# Supplementary Note: Substitutions in a Nanobody Facing a Tryptophan-Centred Site on a Nocardia SRPBCC Protein

The target was an SRPBCC family protein from Nocardia, and the binder was a nanobody. The site posed a mixed chemical problem. Its centre was greasy: target Met99 and Trp100 lay in one loop, Val128 and Gly129 in another, and Leu132 and Leu133 at the start of a helix. Further along that helix came charge, with Lys138 and Arg141 positive and Glu142 negative. At another edge, Pro75, Gly76 and Gly77 offered little side chain to hold. A binder therefore had to cover an oily surface and also satisfy charged groups beside it.

All structures and outcomes described here were calculated; none was measured in an experiment. Residues are numbered sequentially along each chain as shown.

Target sequence: MTTFDKAQQYLRGGGVDPNAAVHAIAHRTVHATADTLYDVLSDLASWPAQVRPTISAMAVSGPIAAGTRFDWTQPGGTAHSTLAVVDPGREVSWHGRAMWFTVVHRNVITPGPDSTCTMTSEESMDGVGIRLLYPPAKLERELQAWLADFATAAERRSGRRAD

Starting nanobody sequence: QVKLEESGGGLVQAGGSLRLSCAASERSFNIIFTAWFRQAPGAEREFVAVIFYIIDETYYADSVKGRFTISRDNAKVTVYLQMNNLKREDTAVYFCAVAEIVPSSDDFDFGFYWGQGTQVTVSS

The predicted pose of the binder on its target:
């Protein structure tokens, strides 16, 4: 069974790679509805302009669905990723490769009260030397920054309409 | 800031060999790894090989395993890529990259530095 097939199985089973050298998870309350956050999260092409200006390139191979590939560049390099779970209002998750590392990344949305939701981001990274480059504490801080960017974008979309 | 200079590229017939060099502008004891990447015309830059200094390990892309060898000199200033049994699909600009520990916080951060590239062309 290939690395690709294993990553698909992990994500479809509701997890990341349990055997990866590095793992982190983070949560954040978002002051927007789950549907609003999902619209931001699933609109990959909008990420550079609307969510994370440090994303310098984004190329999406087709409609947002399981199996859609996307190539994107952040500081530290280009990732070649494949969407594995696309569950409207609930989850956008993928796996990919950057340099020699395999990455599995889950983003789950849980609806909450008063037009809020919780975004949970979980990531595993594996490959020679990954613990030197991405200790778990560093990865957790990067997930918190990731969550903050998506929360800000979703809250802005909600606040802009309520202005 | 570390500056990198690749050399050793050129034109070679299929089945031939080349040795690429990646030289740092000054010796640094903070280098974590040196890696080689390549970019063929119209393609994305792809990983070729890496050498990690602290754990003394190497790793290769499947497409080059058994044909390419990454190594370093005793002074740890120059990293080499020995490329044997070259194929047309190895034609690309080859880049070295270095990760260096950067003091910034309680965690390790990296400076990631790229060379300007050296052309390798494999003819039939």
């Amino acid at each position: 069974m290939t690395t690709f097939d294993k990553a698909q199985q992990y994500l479809r089973g509701g997890g990341v790679d349990p055997n990866a050298a590095v793992h982190a998870i983070a949560h954040r309350t978002v002051h927007a509805t789950a549907d609003t956050l999902y619209d931001v999260l699933s609109d990959l092409a909008s990420w550079p302009a609307q969510v994370r200006p440090t994303i310098s390139a984004m190329a999406v191979s087709g409609p947002i669905a399981a199996g859609t590939r996307f190539d994107w560049t952040q500081p530290g390099g280009t990732a070649h990723s494949t969407l594995a779970v696309v569950d409207p209002g609930r989850e956008v998750s993928w796996h990919g490769r950057a340099m020699w590392f395999t990455v599995v990344h889950r983003n789950v949305i849980t609806p909450g009260p008063d037009s809020t939701c919780t975004m949970t981001s979980e990531e595993s990274m594996d490959g020679v030397g990954i613990r030197l480059l991405y200790p778990p504490a560093k990865l957790e801080r990067e997930l918190q920054a990731w969550l903050a960017d998506f929360a800000t974008a979703a809250e802005r979309r909600s606040g802009r309409r309520a202005d | 800031q570390v500056k990198l200079e690749e050399s050793g590229g050129g034109l070679v017939q299929a089945g031939g060999s080349l040795r690429l060099s990646c030289a740092a502008s000054e010796r640094s004891f903070n280098i974590i790894f040196t890696a080689w990447f390549r970019q063929a015309p119209g393609a994305e830059r792809e990983f070729v090989a890496v050498i990690f200094y602290i754990i003394d390990e190497t790793y290769y892309a499947d497409s080059v395993k058994g044909r390419f060898t990454i190594s370093r000199d005793n002074a740890k200033v120059t990293v080499y890529l020995q490329m044997n049994n070259l194929k047309r699909e190895d034609t690309a600009v080859y880049f070295c990259a270095v990760a260096e520990i950067v003091p910034s916080s309680d965690d390790f951060d990296f400076g990631f530095y790229w060379g300007q590239g050296t052309q390798v062309t494999v003819s039939s």

In the starting design, binder Phe33 (CDR1) packed on target Trp100 and Leu133. Phe52 and Tyr59 (CDR2) covered Trp100 and Val128, and Val50 also met Trp100. In CDR3, Phe110 lay on Leu133 and Phe112 on Met99, while Asp107 and Asp109 formed salt bridges with Arg141 and Lys138. The framework residues Phe37 and Phe47 reached Met99 as well. Each trial below altered the working design, meaning the best version found up to that point.

## 1. Trial 1: E57I

The first substitution, E57I, was in CDR2. Glu57 carried a negative charge at the rim of the interface, where it only grazed target Val128.

The substitution was computed to be favorable, and E57I entered the working design. Ile57 touched Val128 just as lightly as Glu57 had, but binder Ala35 now packed on target Trp100. A likely reason is that an uncharged, oily side chain suited the neighbourhood of a valine better than a carboxylate did.

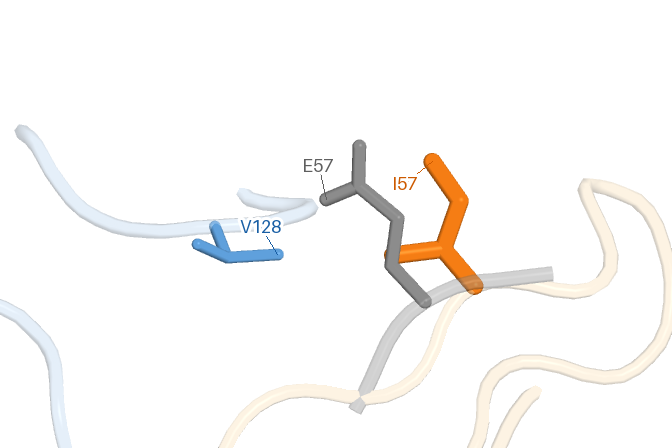
Close-up of E57I near target Val128, with the old side chain in gray, the new one in orange and the target's residues in blue. Each close-up shows one of several predicted models, with close polar atoms joined by dashes; the text goes by what most predictions agree on, which may be fewer bonds.

## 2. Trial 2: F112L

F112L changed a CDR3 residue near the glycine-rich edge. Phe112 packed on target Gly76 and Met99.

The modelled interaction got stronger, and the substitution was kept. Leu112 still packed on Met99 but no longer on Gly76, while binder Phe110 gained packing on target Tyr134. Leucine may simply have fitted this spot better because it is smaller than phenylalanine while remaining nonpolar.

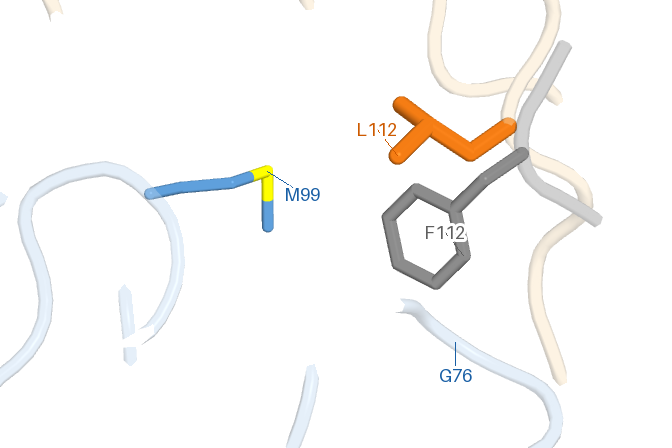
Close-up of F112L beside target Gly76 and Met99.

## 3. Trial 3: I32F, Y59R and D109Q

Three substitutions were made together. In CDR1, I32F replaced a residue that packed on target Leu133. In CDR2, Y59R replaced a tyrosine lying on Trp100 and Val128. In CDR3, D109Q removed an aspartate that formed a salt bridge with Lys138.

Computed binding went down by a large margin, so the working design stayed as it was. The nanobody shifted on the target. Phe32 now met Gly129 and Leu132, Arg59 kept Trp100 but not Val128, and Gln109 had no lasting target contact. Elsewhere, Phe33 lost Met99, Phe37 lost Trp100 and Phe52 lost Gly129. Replacing an acid with a neutral amide removed the charge pairing with Lys138, which may have contributed, but the three effects cannot be separated here.

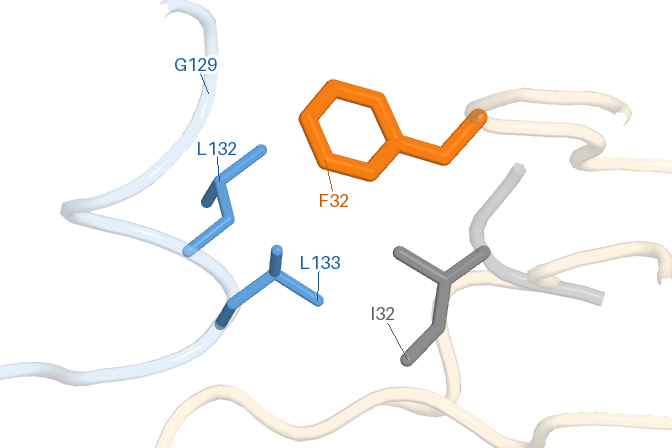
Close-up of I32F near target Gly129, Leu132 and Leu133.

## 4. Trial 4: F33M, A35V and V50A

This trial changed three residues facing the oily centre. F33M replaced a CDR1 phenylalanine that packed on target Met99, Trp100 and Leu133. A35V and V50A altered two smaller residues, in CDR1 and CDR2, that both packed on Trp100.

The combination was far inferior by the score and was not carried forward. The prediction did not settle on a trustworthy placement of the nanobody, so no new contacts can be read for Met33, Val35 or Ala50. All three substitutions touched the surface around Trp100, and the result does not show which did the damage.

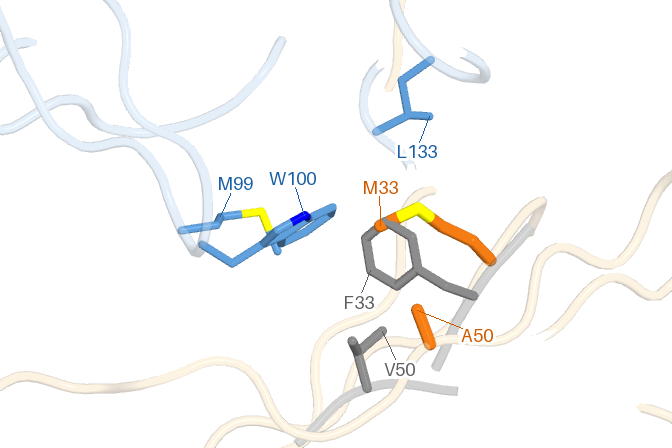
Close-up of F33M and V50A around target Met99, Trp100 and Leu133.

## 5. Trial 5: F52K, D106Q and F110W

F52K put a positive charge in CDR2 where Phe52 had packed on target Trp100, Val128, Gly129 and Leu132. D106Q neutralized a CDR3 aspartate that lightly touched Arg141. F110W enlarged a CDR3 aromatic that packed on Gly76, Leu133 and Tyr134.

Together they were predicted to be strongly harmful, and the working design was left unchanged. Lys52 made no lasting contact with the target, and Gln106 still only brushed Arg141. Trp110 kept its predecessor's partners and added Met99. The nanobody also moved: Phe108 gained Pro135, while Ile32 lost Leu133, Phe33 lost Met99 and Ile55 lost Leu132. A charged lysine in place of an aromatic ring was probably a poor match for this greasy patch, although the trial did not isolate it.

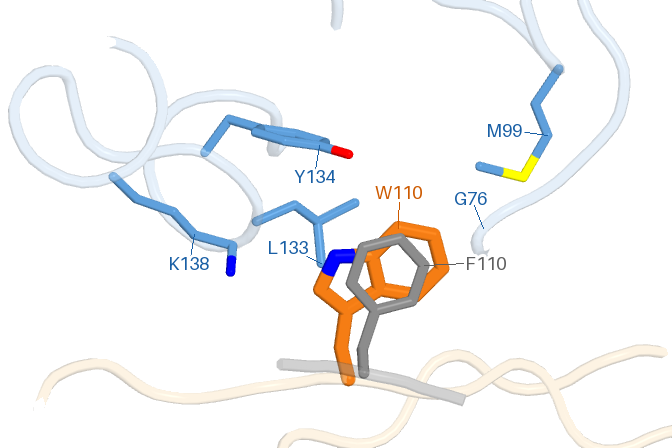
Close-up of F110W near target Gly76, Met99, Leu133, Tyr134 and Lys138.

## 6. Trial 6: F108Y

F108Y added a hydroxyl group to a CDR3 aromatic ring. Phe108 sat lightly against target Leu132 and Lys138.

The substitution was predicted to be harmless, with essentially no change in binding, and it was not adopted. The backbone of Tyr108 now made a hydrogen bond to target Lys138. Because that bond came from the backbone, it was not a direct contribution of the new hydroxyl. The tyrosine was tolerated, but the extra contact brought no clear predicted gain.

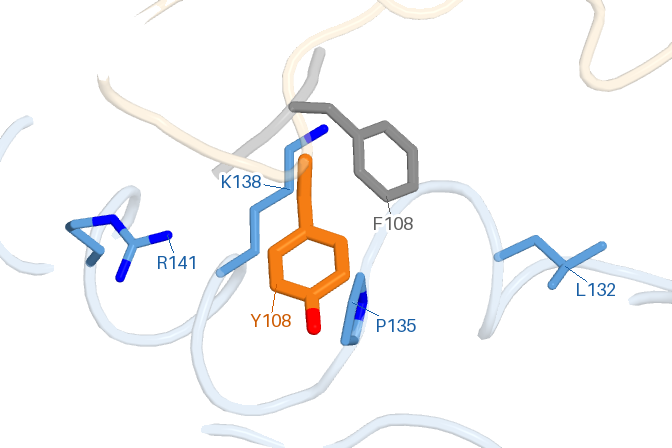
Close-up of F108Y near target Leu132, Pro135, Lys138 and Arg141.

## 7. Trial 7: F29D, F33L and D106G

F29D introduced a negative charge in CDR1 at a position without lasting target contact. F33L exchanged the ring that packed on target Met99, Trp100 and Leu133 for a smaller aliphatic side chain. D106G removed the side chain of a CDR3 aspartate lying lightly against Arg141.

The trio was computed to be unfavorable, and none of it was retained. Asp29 still had no steady partner, and Gly106 remained only in light contact with Arg141. Leu33 kept Trp100 and Leu133 but lost Met99. Loss of aromatic surface at position 33 is a plausible contributor, but the other two substitutions prevent a firm assignment.

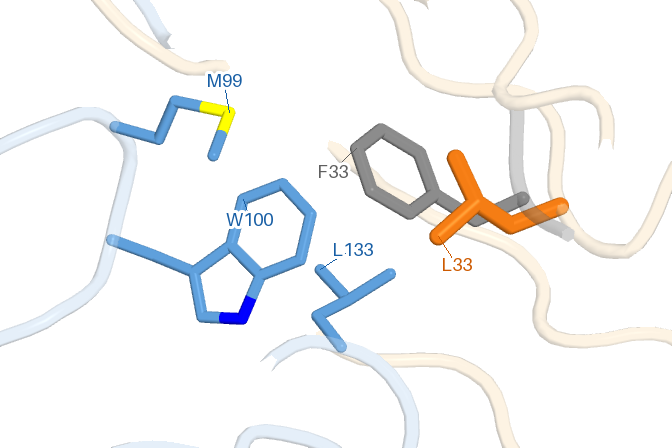
Close-up of F33L beside target Met99, Trp100 and Leu133.

## 8. Trial 8: F33G

F33G was tried alone. It removed the whole side chain of Phe33, the CDR1 residue that packed on target Met99, Trp100 and Leu133.

Computed binding fell sharply, and Phe33 was kept. Gly33 had no lasting target contact, and the nanobody shifted. Ile32 lost Leu133, Phe37 lost Trp100 and Ile55 lost Leu132. Glycine has no side chain with which to fill the space beside these oily residues, which probably explains much of the large drop.

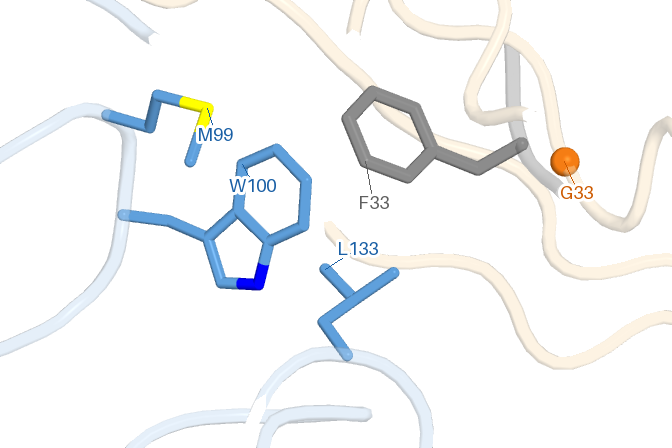
Close-up of F33G beside target Met99, Trp100 and Leu133.

## 9. Trial 9: A99M

A99M lengthened a small CDR3 side chain. Binder Ala99 had no lasting contact with the target.

The new version was superior by the score, and A99M joined the working design. Binder Met99 packed on target Gly76. Nearby, Asp107 gained a salt bridge with Lys138, though it also came close to the like-charged Glu142, and Phe108 packed on Lys138. The longer nonpolar side chain probably helped by reaching a surface that alanine could not.

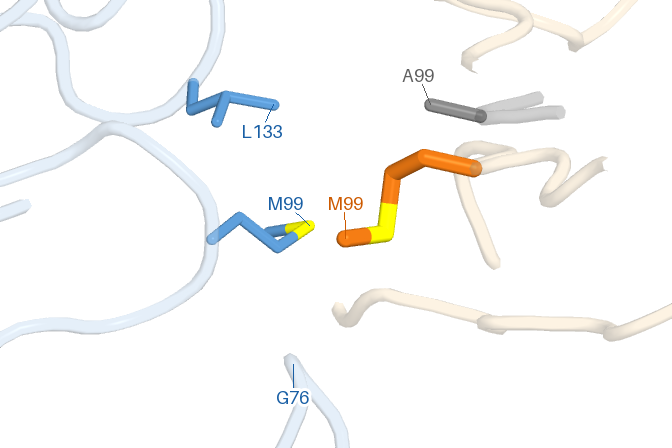
Close-up of A99M near target Gly76, Met99 and Leu133.

## 10. Trial 10: Y59F

Y59F removed only the hydroxyl group from a CDR2 tyrosine. Tyr59 packed on target Trp100 and Val128.

Predicted binding was practically unchanged, so the working design kept Tyr59. Phe59 packed on the same two residues. The hydroxyl therefore appeared dispensable, consistent with the ring supplying the useful contact.

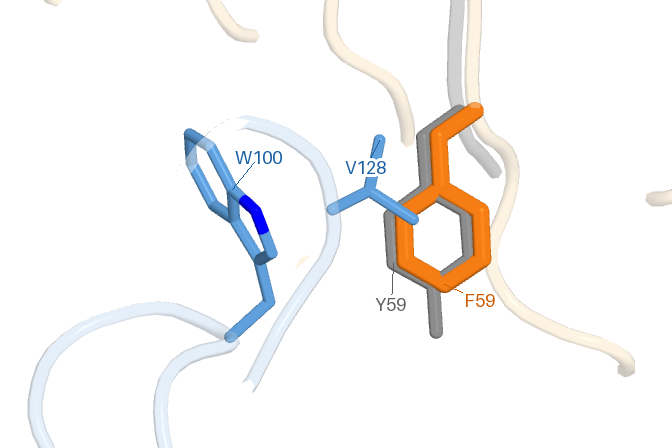
Close-up of Y59F beside target Trp100 and Val128.

## 11. Trial 11: D109L

D109L replaced a charged CDR3 side chain with a nonpolar one. In the working design at this stage, Asp109 no longer had a steady target contact.

The substitution made no real difference to the modelled interaction and was not adopted. Leu109 had no steady contact either, which fits the flat result.

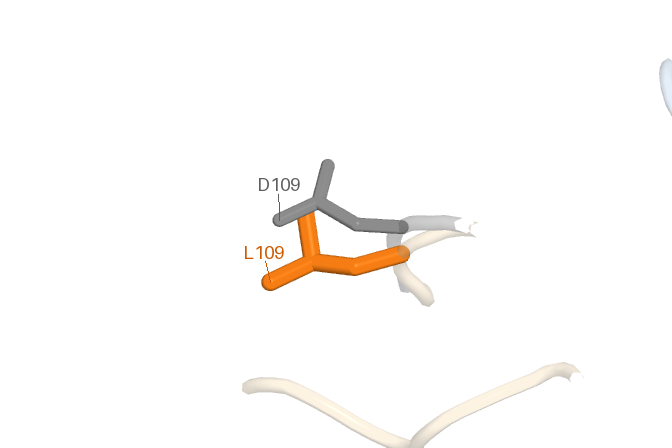
Close-up of D109L, with no target residue near enough to be drawn.

## 12. Trial 12: F33L, F108Y and L112A

F33L again replaced the CDR1 ring packed on target Met99, Trp100 and Leu133. F108Y altered a residue that packed on Lys138 and made a backbone hydrogen bond to it. L112A shortened a CDR3 side chain lying lightly against Pro75, Gly76 and Gly77.

The combination was predicted to be severely harmful, and the working design did not change. Leu33 lost Met99, whereas Tyr108 preserved both interactions with Lys138. Ala112 formed a backbone-to-backbone hydrogen bond with Pro75. Binder Met99 moved from Gly76 to target Met99 and Leu133, Phe110 gained a backbone hydrogen bond with Gly76, and Tyr59 lost Trp100. New contacts did not rescue the design, and this trial alone could not identify the costly substitution.

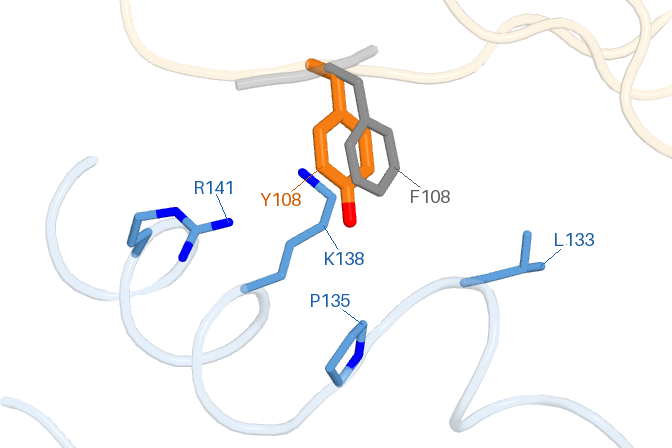
Close-up of F108Y near target Leu133, Pro135, Lys138 and Arg141.

## 13. Trial 13: F33L

F33L was now tested by itself, again replacing the ring that packed on target Met99, Trp100 and Leu133.

It was computed to be strongly unfavorable, and Phe33 stayed. Leu33 retained only Trp100. Ile32 lost Leu133, Ala35 lost Trp100 and Phe52 lost Leu132, while binder Met99 gained target Met99 and Leu133. Leucine is oily but lacks an aromatic ring, so nonpolar character alone seemed insufficient here.

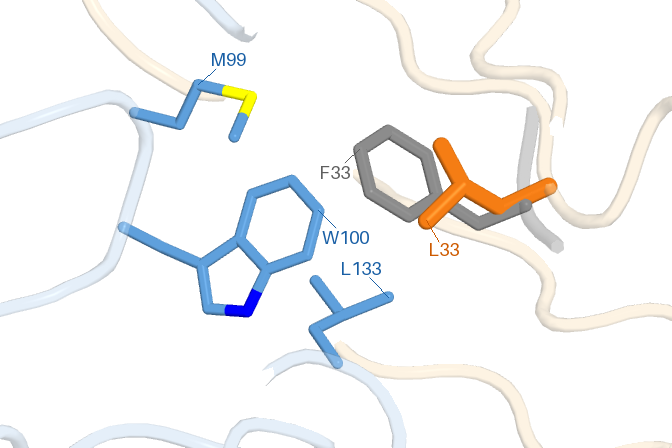
Close-up of F33L beside target Met99, Trp100 and Leu133.

## 14. Trial 14: F33S

F33S placed a small polar side chain at the same CDR1 position, in place of the ring against target Met99, Trp100 and Leu133.

The modelled interaction became much weaker, and the substitution was rejected. Ser33 had no lasting target contact, and Ala35 lost Trp100. Binder Met99 exchanged Gly76 for Trp100, and Asp109 gained a salt bridge with Lys138, but neither change made up the deficit. Serine was probably too small and too polar for this oily surface.

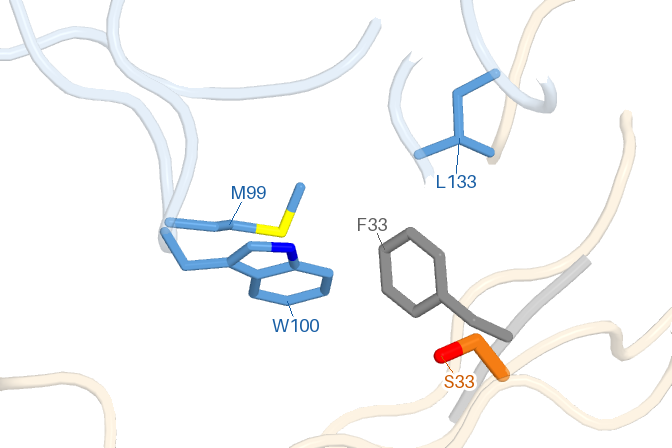
Close-up of F33S beside target Met99, Trp100 and Leu133.

## 15. Trial 15: F108Y, F110L and G111K

Three neighbouring CDR3 residues changed together. F108Y altered the ring packed on target Lys138, whose backbone also bonded to that lysine. F110L replaced an aromatic that packed on Gly76, Leu133, Tyr134 and Lys138. G111K added a long, positively charged side chain where Gly111 had no steady contact.

The set was predicted to be helpful, and all three substitutions entered the working design. The side chain of Tyr108 formed a hydrogen bond to the backbone of Leu133, while its earlier interactions with Lys138 persisted. Leu110 kept Leu133 and Tyr134, and Lys111 only skimmed Pro75. Asp107 also packed on Lys138 and Arg141, and Leu112 gained a backbone-to-backbone hydrogen bond with Pro75. The tyrosine's new polar contact may have helped, but the gain belongs to the group.

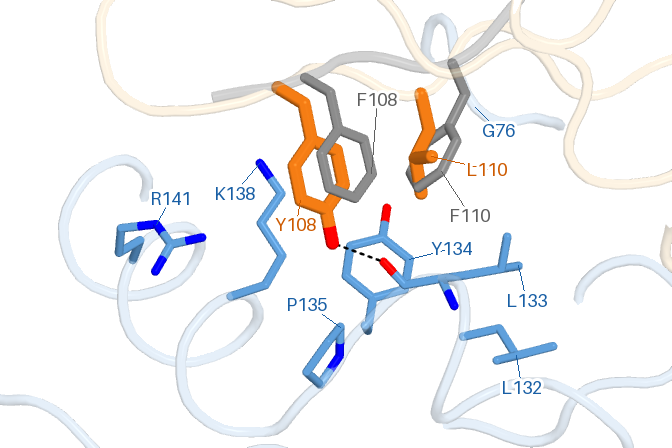
Close-up of F108Y and F110L near target Gly76, Leu132, Leu133, Tyr134, Pro135, Lys138 and Arg141.

## 16. Trial 16: Y59I

Y59I exchanged the CDR2 ring for a branched aliphatic side chain. Tyr59 packed on target Trp100 and Val128.

The substitution was inferior by the score, and Tyr59 was retained. Ile59 still met both target residues, but Ile32 lost Leu132, and Ala35 and Phe37 both lost Trp100. Since phenylalanine had been tolerated here, the missing aromatic ring is a more likely cause than the missing hydroxyl.

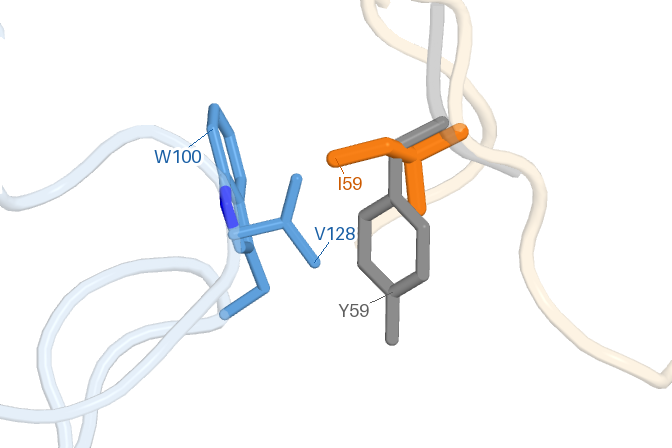
Close-up of Y59I beside target Trp100 and Val128.

## The final design

The best design was the version from trial 15, carrying E57I, A99M, F108Y, F110L, G111K and F112L. Its computed binding was far better than that of the starting nanobody, and its interface was predicted with confidence.

Final nanobody sequence: QVKLEESGGGLVQAGGSLRLSCAASERSFNIIFTAWFRQAPGAEREFVAVIFYIIDITYYADSVKGRFTISRDNAKVTVYLQMNNLKREDTAVYFCAVMEIVPSSDDYDLKLYWGQGTQVTVSS

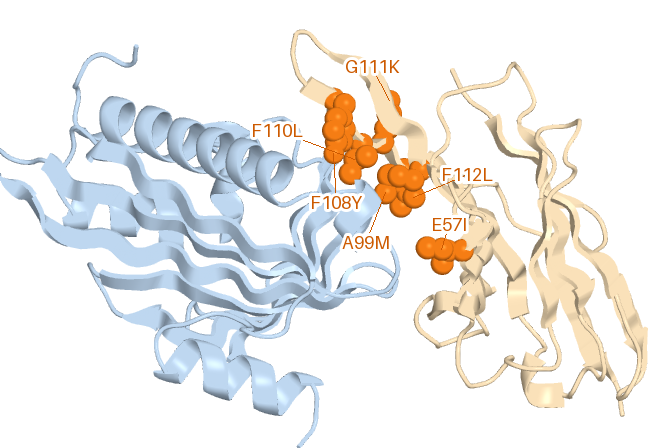
The whole final complex, with the target in pale blue, the binder in pale orange and the side chains that differ from the start as orange spheres.

## What this target wants from a binder

The predictions favor a broad, oily and largely aromatic surface around target Trp100. Position 33 gave the clearest lesson: keep phenylalanine against Met99, Trp100 and Leu133. Leucine, serine and glycine each caused a large predicted loss when tested alone, and methionine appeared only in a failed combination. Position 59 favors an aromatic ring, with tyrosine and phenylalanine about equal and isoleucine worse. Phe52 also covers this patch; lysine there is best avoided, though it was tested only in company.

At the edges, the predictions favor isoleucine over glutamate at position 57, methionine over alanine at position 99, and leucine over phenylalanine at position 112. Alanine at 112 remains unresolved, because it was tested only alongside the damaging F33L.

Toward the charged helix, an acidic side chain at position 107 suits Lys138 and Arg141, although Glu142 lies close and the position was never varied. Asp109 mattered little when replaced by leucine alone. Tyrosine at 108 was neutral by itself and part of a helpful trio with Leu110 and Lys111, whose separate contributions remain unknown. Overall, the predictions favor protecting the aromatic core first, then adjusting nonpolar fit at the rim and placing negative charge near the lysine and arginine.